# Antibody changes against an Imm53 family immunity protein

The target is an Imm53 family immunity protein from Pseudonocardiaceae.

Target sequence: MSGGELNPLQFLQGWYRDQCNEDWEHEFGIRMETLDNPGWHVVVDVVDTDLEGKKFERRWSEADESRWIWAAADGESYDLTCDPLSLEKGLEWFREFAEGAAYSPPMQREK

Starting antibody Fv, numbered sequentially along each chain: VH: QITLKESGPTLVKPTQTLTLTCTVSGFSIADYQMHWIRQPPGKALEWLGVIGLLGTKLYNAAFMSRLTITKDNSKNQVVLTMNNMDPVDTATYYCARDNDDLHALDYWGQGTLVTVSS VL: DIQMTQSPSSLSASVGDRVTITCKASQDVDYYVAWYQQKPGKAPKLLIYDASNRYTGVPDRFSGSGYGTDFTFTISSLQPEDIATYFCQQDFRPFLTFGQGTKLEIK

Co-folded model of the target and the binder:
């Protein structure tokens, strides 16, 4: 099952479980909340995981006037903000980040 | 030469709707996110919102119930509409260009003072 | 939203003095902080981006530093034309926020 084609939520659940060792989950975790704008804000702690120190420059992606994703990773957390309907896509970016797959950063503010 | 210029009424009565137009030359607003910011006299800058390349709109939550930002790429204009104006909305209003390579607002309009008074 | 708190709110200094202004973010913003100068009656102008990079045409006496939550803006030798209000601004998350400003006056 791991390494199969999990959907992004299933991936996140498995990743979280894999970090749990009776120590990490006591101090770190995942936070999800909604925003007044509206939208989602998700923070995934990566300290003391295989992802610690892994970064990408923050980026903004628009698919249309109502679908957008803003994400960054600073080596300590993966930080996602998105419109109400793009949570799954935002979590797909987390999967790509976590698996180290080659990815093309969204052409935010494309010309 | 890049210029941004805000235009619209300078005096508005309470409860009226404010409409300001930012007219841009020297670059295409189709290629840059465009922001509106205001500054009450003697006070801090207050971010109002942004319109993205494809028309995505993000607003400051404090204003989102009465704020609309639109744009017309063919006219190179960005428009701010703000309903139900109140004397506390008296401020200088600026439009600004977001430069994604700098992660900052690199060009600002000169600003237009809007006074809201009976 | 991320709060940007500047300190001090105002200061007065002499020509030639070294001036330091700080900005503290309520959350980690990496290096995504910009500094703006606003002279009386004028629009803000970008001075520093990404915490430490001078914008084109900005004199060498202006500098910035910081990472995470604590940021510093410095004028190494104050000049008369530097009388202005200075603002920090975070660009880490899409809902931009500005510091409340630091009003700088010349003695």
């Amino acid at each position: 099952m791991s390494g199969g084609e999990l959907n992004p939520l299933q991936f996140l659940q498995g990743w979280y479980r894999d970090q749990c060792n009776e120590d990490w989950e006591h101090e770190f975790g995942i936070r999800m909340e909604t925003l007044d704008n509206p939208g989602w804000h998700v923070v995934v702690d990566v300290v003391d995981t295989d992802l610690e120190g892994k970064k990408f420059e923050r980026r903004w992606s628009e698919a249309d006037e109502s679908r957008w994703i803003w994400a960054a990773a600073d080596g300590e957390s993966y930080d996602l903000t998105c419109d109400p309907l793009s949570l799954e896509k935002g979590l797909e970016w987390f999967r790509e980040f976590a698996e180290g797959a080659a990815y093309s950063p969204p052409m935010q503010r494309e010309k | 030469q890049i210029t941004l210029k805000e235009s619209g009424p300078t005096l508005v009565k309470p409860t009226q709707t404010l409409t300001l137009t930012c007219t841009v030359s020297g670059f295409s607003i189709a290629d840059y996110q465009m922001h509106w910011i205001r500054q009450p006299p003697g006070k801090a800058l207050e971010w109002l919102g942004v319109i993205g390349l494809l028309g995505t709109k993000l607003y400051n939550a404090a204003f989102m119930s009465r704020l609309t930002i639109t744009k017309d790429n063919s006219k190179n204009q960005v428009v701010l509409t703000m309903n139900n104006m109140d004397p506390v909305d008296t401020a200088t209003y600026y439009c600004a260009r977001d430069n994604d390579d700098l992660h900052a607002l690199d060009y600002w309009g000169q600003g237009t003072l809007v006074t809201v008074s009976s | 939203d991320i709060q940007m708190t500047q300190s001090p709110s105002s200061l007065s200094a002499s020509v030639g003095d070294r001036v330091t202004i700080t900005c503290k973010a309520s959350q980690d913003v990496d290096y995504y902080v910009a500094w703006y100068q606003q002279k009386p009656g004028k629009a803000p102008k970008l001075l520093i981006y990404d915490a430490s990079n001078r914008y084109t045409g900005v004199p060498d006496r202006f500098s910035g530093s910081g990472y995470g939550t604590d940021f510093t803006f410095t004028i190494s030798s104050l000049q008369p034309e530097d009388i202005a209000t200075y603002f920090c601004q975070q660009d880490f998350r899409p809902f931009l926020t500005f510091g409340q400003g630091t009003k700088l006056e010349i003695k």

All structures and outcomes here are computed predictions, and none has been checked by experiment.

## The CDR-H2 tip and the loops around target Arg58, Trp60 and Trp70

What do heavy-chain Leu54Lys and light-chain Phe92Tyr do to the starting design?

Leu54 makes a backbone hydrogen bond to target Glu62 and rests against Glu62, Ala63 and Asp64. Phe92 makes one to target Trp70 and lies against Ala72 and Asp79. The modelled interface improves, and this variant becomes the working design. Tyr92 keeps the same contacts, and Lys54 keeps all but Ala63. Lysine plausibly suits its acidic neighbours, though this round cannot separate the two changes.

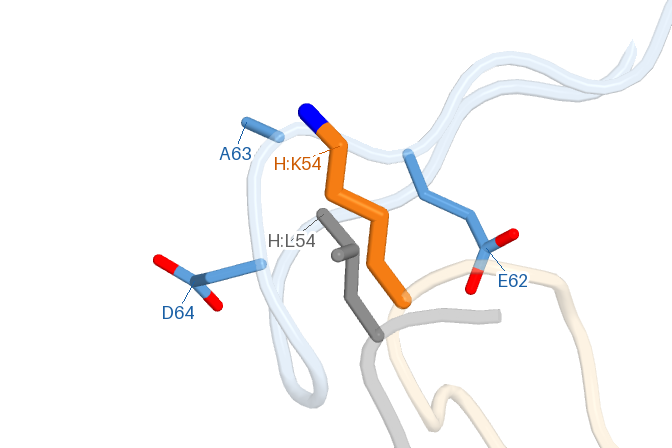
Heavy-chain Leu54Lys beside target Glu62, Ala63 and Asp64, with the old side chain gray, the new one orange and target residues blue. In every panel, a dashed line is a polar contact in that particular model; the discussion ignores those that don't recur across predictions.

How does heavy-chain His103Val fare alongside light-chain Pro94Tyr?

His103, in CDR-H3, only grazes target Glu57 and Arg58, while Pro94, in CDR-L3, sits against target Trp70 and Thr81. The pair ranks far lower than the working design. No reliable binding arrangement is predicted, so there are no new contacts to read. Tyrosine may be too large for the proline's place.

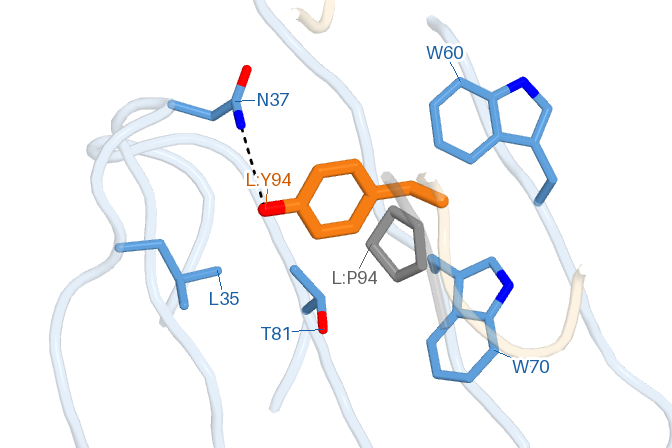
Light-chain Pro94Tyr among target Leu35, Asn37, Trp60, Trp70 and Thr81.

What if the same positions take heavy-chain His103Asp and light-chain Pro94Gly?

Again the histidine skims target Glu57 and Arg58, and the proline meets target Trp70 and Thr81. This variant is far inferior by the score and cannot be placed confidently on the target. Glycine may loosen CDR-L3, and aspartate may be repelled by target Glu57.

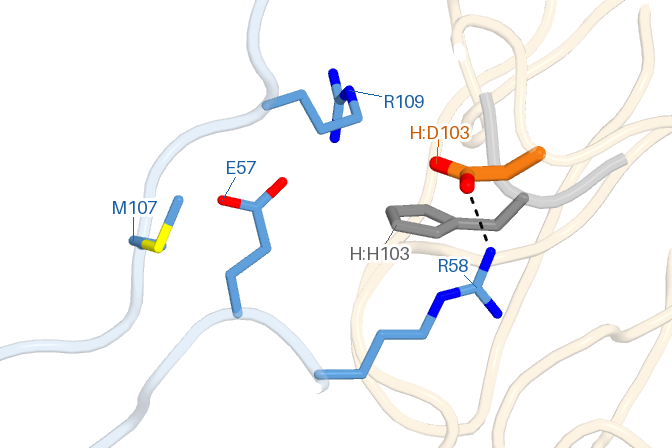
Heavy-chain His103Asp with target Glu57, Arg58, Met107 and Arg109.

What happens when light-chain Pro94Gly is paired with heavy-chain Gln33Lys?

Gln33, in CDR-H1, leans on target Trp60, and Pro94 on target Trp70 and Thr81. The result is expected to be a much weaker binder, and its position on the target is uncertain. Loss of Pro94 is common to these three rounds, which makes it a suspect, although each also carries a second change.

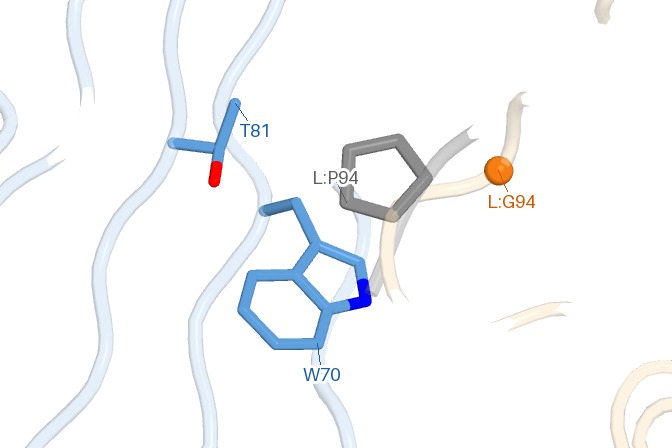
Light-chain Pro94Gly next to target Trp70 and Thr81.

How does CDR-L3 respond to light-chain Asp91Ser and Arg93Ser?

Asp91 holds target Arg58 through a salt bridge and a backbone hydrogen bond, and Arg93 forms a salt bridge with target Asp79. The modelled interaction gets stronger, and both serines join the working design. Ser91 keeps the backbone bond, Ser93 just brushes target Trp70, and both salt bridges disappear. The contacts do not explain the gain; perhaps burying these charges costs more than pairing them repays.

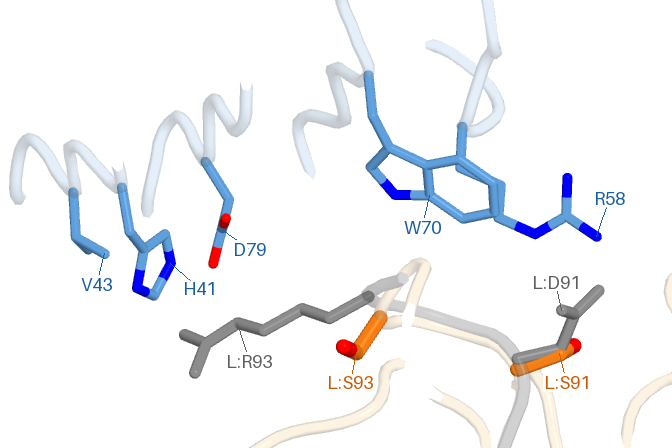
Light-chain Asp91Ser and Arg93Ser near target Arg58, Trp70 and Asp79.

## CDR-L1 beside target Asp74

What does lengthening an acid with light-chain Asp30Glu do?

Asp30 lies against target Asp74. With this single change the modelled interface deteriorates, so aspartate stays. Glu30 still touches target Asp74 but brings the two negative charges close, and light-chain Tyr67 loses its hydrogen bond to that target residue's backbone. Repulsion and the lost bond are the likely costs.

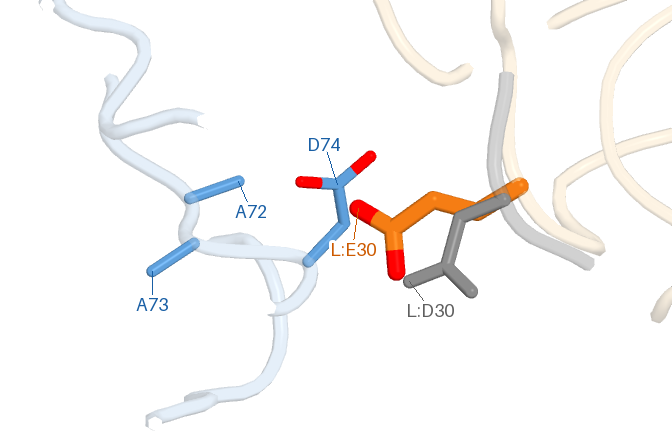
Light-chain Asp30Glu facing target Ala72, Ala73 and Asp74.

## CDR-H2 and light-chain position 91

How does heavy-chain Leu58Ile combine with light-chain Ser91Pro?

Leu58 rests on target Trp60 and Trp68, and Ser91 makes a backbone hydrogen bond to target Arg58. The variant ranks far lower and is set aside. Both new residues keep those contacts, though heavy-chain Val50 parts from target Trp60. That hardly explains so large a drop; isoleucine's branching or proline's rigidity may strain the loops.

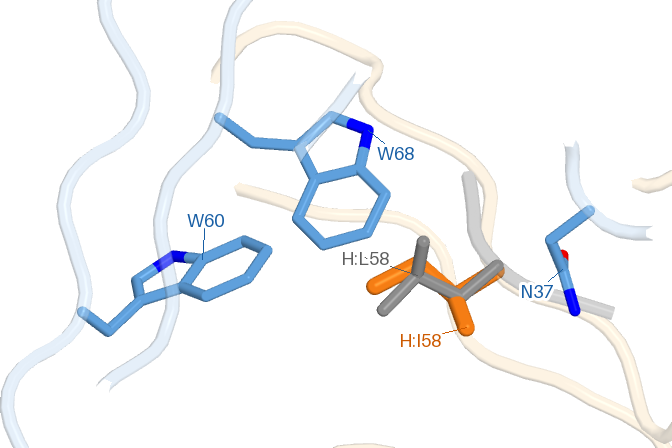
Heavy-chain Leu58Ile with target Asn37, Trp60 and Trp68.

What follows from heavy-chain Lys57Ile together with light-chain Ser91Asp?

Lys57 forms a salt bridge with target Glu65, while Ser91 has its backbone bond to target Arg58. The modelled interaction gets weaker, and neither change is kept. Ile57 gives up the bridge and scarcely reaches target Asn37. Asp91 regains its bridge to target Arg58, light-chain Tyr32 meets target Glu57, and light-chain Tyr67 loses its bond to target Asp74. Either change could be responsible, since the earlier removal of Asp91 accompanies a gain.

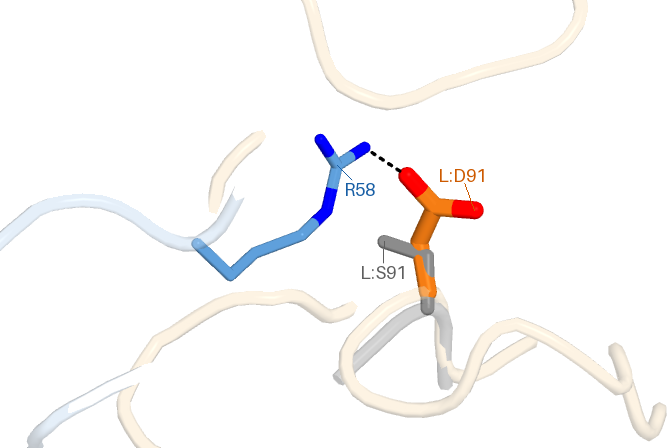
Light-chain Ser91Asp beside target Arg58.

What is the effect of heavy-chain Val50Arg with light-chain Ser91Trp?

Val50 touches target Trp60, and Ser91 bonds through its backbone to target Arg58. By the score this pair is far inferior to the working design, and no trustworthy complex emerges. Both replacements are much larger than the originals, so crowding is a reasonable guess.

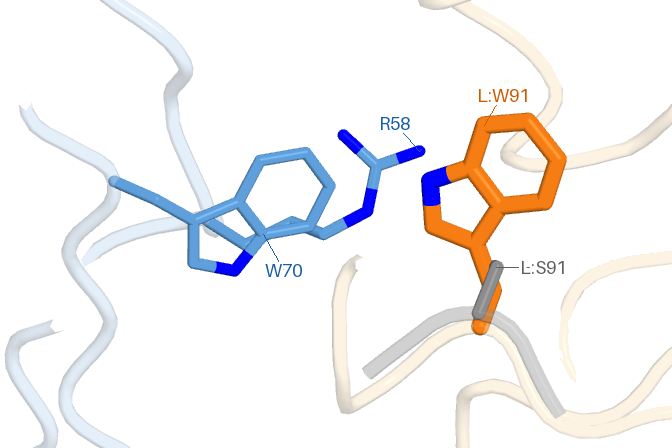
Light-chain Ser91Trp, overlaid on the working design's pose, with target Arg58 and Trp70.

And what about heavy-chain Gly52Trp on its own?

Gly52 has only glancing contact with target Trp60 and Glu62. The variant is expected to be a stronger binder and becomes the working design. Trp52 settles against target Trp60, Glu62, Trp68 and Trp70, probably filling aromatic space that glycine leaves empty.

Its neighbours adjust too. Heavy-chain Val50, Thr56 and Leu58 lose contact with target Trp60, while heavy-chain Leu53 now touches it and heavy-chain Asp100 hydrogen-bonds to it. Heavy-chain Lys54 gains a bond to the backbone of target Ala63.

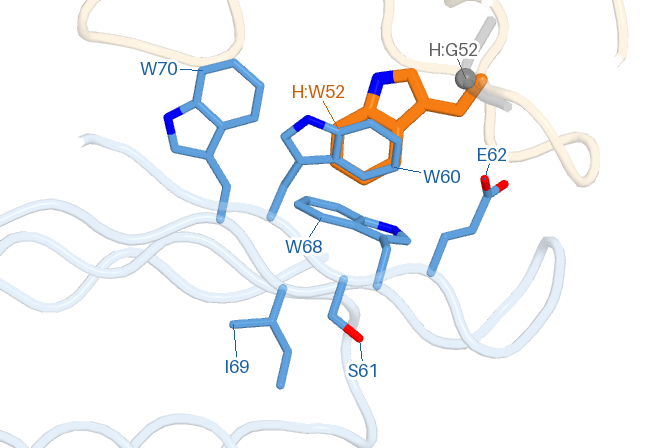
Heavy-chain Gly52Trp among target Trp60, Glu62, Trp68 and Trp70.

## The light-chain aromatic residues

How do light-chain Tyr32Trp and Phe95Thr affect the interface?

Tyr32 lies along target Arg58 and hydrogen-bonds to its backbone, and Phe95 covers target Leu35 and Asn37. The pair ranks lower and is dropped. Trp32 spreads over target Glu57, Arg58 and Ala72 without that bond, while Thr95 only skims target Asn37.

Elsewhere, heavy-chain Leu58 reaches target Asn37 and light-chain Tyr31 bonds to target Glu57, but heavy-chain Gln33 and His103 let go of target Trp60 and Glu57, respectively. The lost bonds and nonpolar cover seem to outweigh the gains.

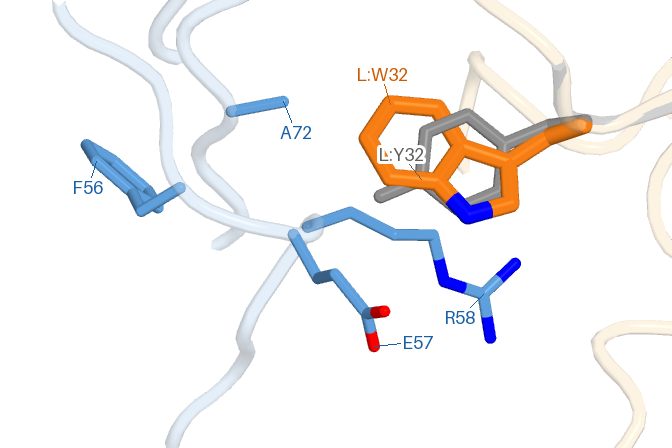
Light-chain Tyr32Trp near target Phe56, Glu57, Arg58 and Ala72.

Where do light-chain Tyr31Val and Tyr92Trp leave the design?

Tyr31 hardly meets target Glu57. Tyr92 has a backbone bond to target Trp70 and rests on Ala72 and Asp79. The variant ranks about level, so the working design stands. Val31 has no lasting target contact, while Trp92 keeps the old contacts and adds target Ala73 and Asp74. Light-chain Asp30 gains a salt bridge to target Lys55. Either these additions are worth little or the two changes offset each other.

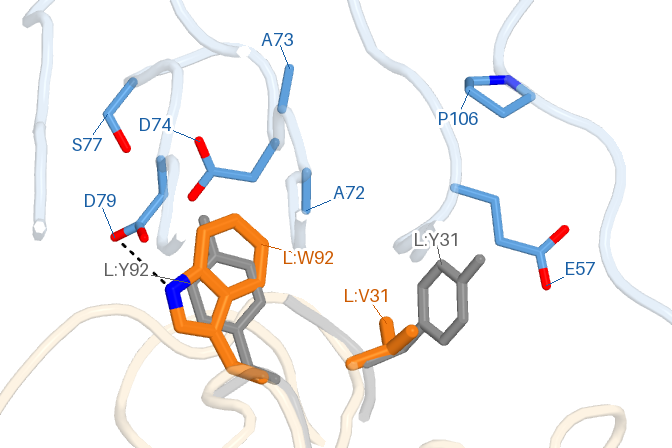
Light-chain Tyr92Trp and Tyr31Val with target Glu57, Ala72, Ala73, Asp74 and Asp79.

What comes of exchanging one ring for another with light-chain Phe95His?

Phe95 sits against target Leu35 and Asn37. The histidine variant is expected to be a far weaker binder, and the prediction settles on no dependable complex. Because the change is made alone, it suggests that this spot needs a large nonpolar side chain, which also fits the threonine result.

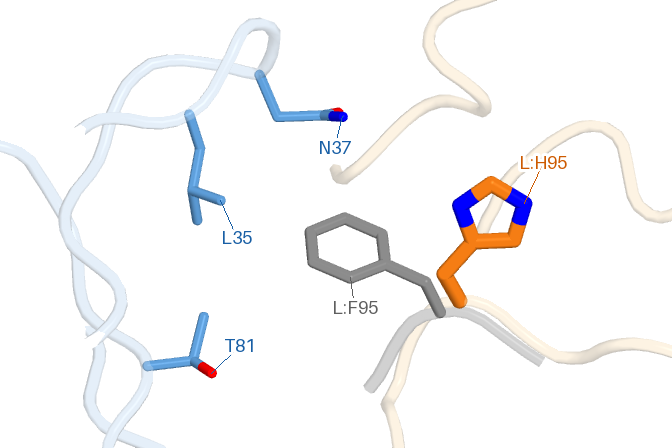
Light-chain Phe95His, overlaid on the working design's pose, with target Leu35, Asn37 and Thr81.

## Contacts at target Glu57, Glu62 and Trp70

How does the design take heavy-chain Thr56Arg and His103Asp?

Thr56 hydrogen-bonds to target Glu62 and to the backbone of Asp64 and Glu65, and it touches target Trp68. His103 now bonds to target Glu57 and lies against it and Arg58. The variant ranks far lower, with no credible placement on the target. Arginine may be too long for threonine's close network of bonds despite the acidic surroundings, but Asp103 could equally be at fault.

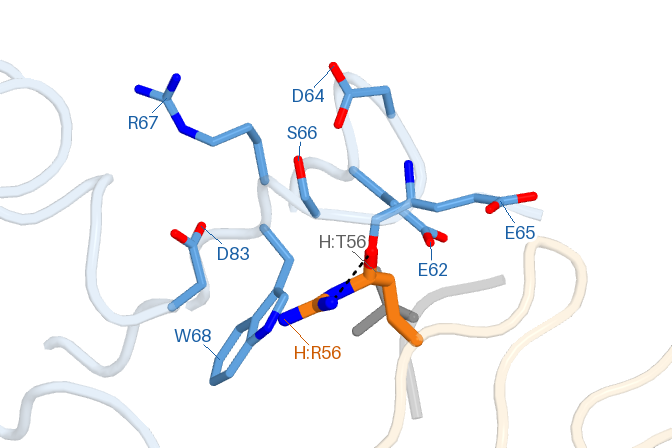
Heavy-chain Thr56Arg among target Glu62, Asp64, Glu65 and Trp68.

What does light-chain Pro94Glu do by itself?

Pro94 nestles against target Trp70 and Thr81. The modelled interface deteriorates sharply, so proline stays. Glu94 forms a salt bridge with target Arg58 and both touches and hydrogen-bonds to target Trp70, but leaves Thr81. Light-chain Asp28 comes to touch target Asp74.

Across the interface, heavy-chain Gln33 and Leu53 lose target Trp60, and heavy-chain Thr56 loses its bond to target Asp64. Proline's compact, rigid ring probably helps seat both chains, an idea consistent with the tyrosine and glycine variants.

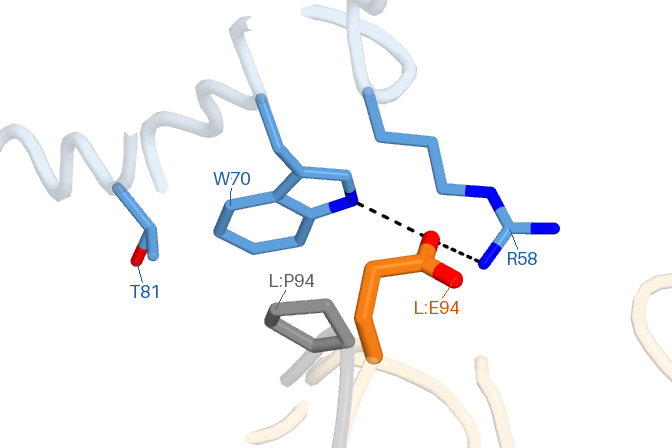
Light-chain Pro94Glu beside target Arg58, Trp70 and Thr81.

## The whole interface

Which design ranks highest overall?

It is the one carrying heavy-chain Gly52Trp and Leu54Lys with light-chain Asp91Ser, Phe92Tyr and Arg93Ser. It ranks far higher than the starting design, and its interface is predicted with confidence.

Its sequence: VH: QITLKESGPTLVKPTQTLTLTCTVSGFSIADYQMHWIRQPPGKALEWLGVIWLKGTKLYNAAFMSRLTITKDNSKNQVVLTMNNMDPVDTATYYCARDNDDLHALDYWGQGTLVTVSS VL: DIQMTQSPSSLSASVGDRVTITCKASQDVDYYVAWYQQKPGKAPKLLIYDASNRYTGVPDRFSGSGYGTDFTFTISSLQPEDIATYFCQQSYSPFLTFGQGTKLEIK

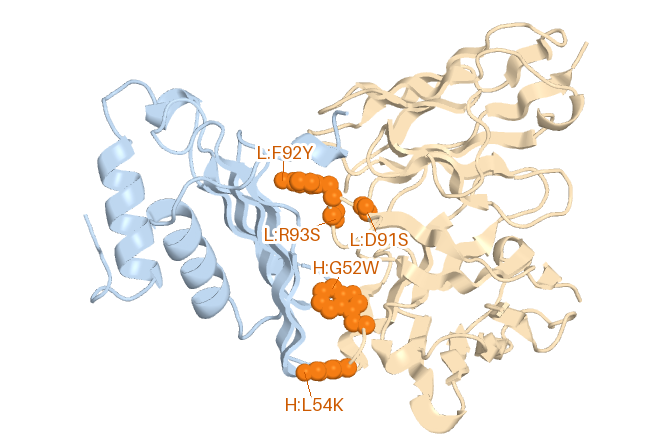
The whole final complex, with the target pale blue, the binder pale orange and side chains that differ from the start shown as orange spheres.

What does this target want from a binder?

The predictions favor tryptophan at heavy-chain 52 against target Trp60, Trp68 and Trp70, proline at light-chain 94 against target Trp70 and Thr81, and phenylalanine at light-chain 95 over target Leu35 and Asn37. Each preference is supported by a change made alone.

Paired changes give less certain guidance. Along the acidic stretch from target Glu62 to Glu65, the favored design has heavy-chain Lys54 and Lys57 flanking a small, hydrogen-bonding Thr56. Around target Glu57 and Arg58 it uses heavy-chain Asp100 and His103 with light-chain Tyr32 and a small, neutral Ser91. It also has an aromatic ring at light-chain 92 and serine at 93.

The predictions argue against a longer acid at light-chain 30 beside target Asp74, a polar residue at light-chain 95, and replacing light-chain Pro94. More tentatively, they disfavor bulk or proline at light-chain 91. They also caution against adding salt bridges for their own sake, since a close fit against the target's tryptophans appears to matter more.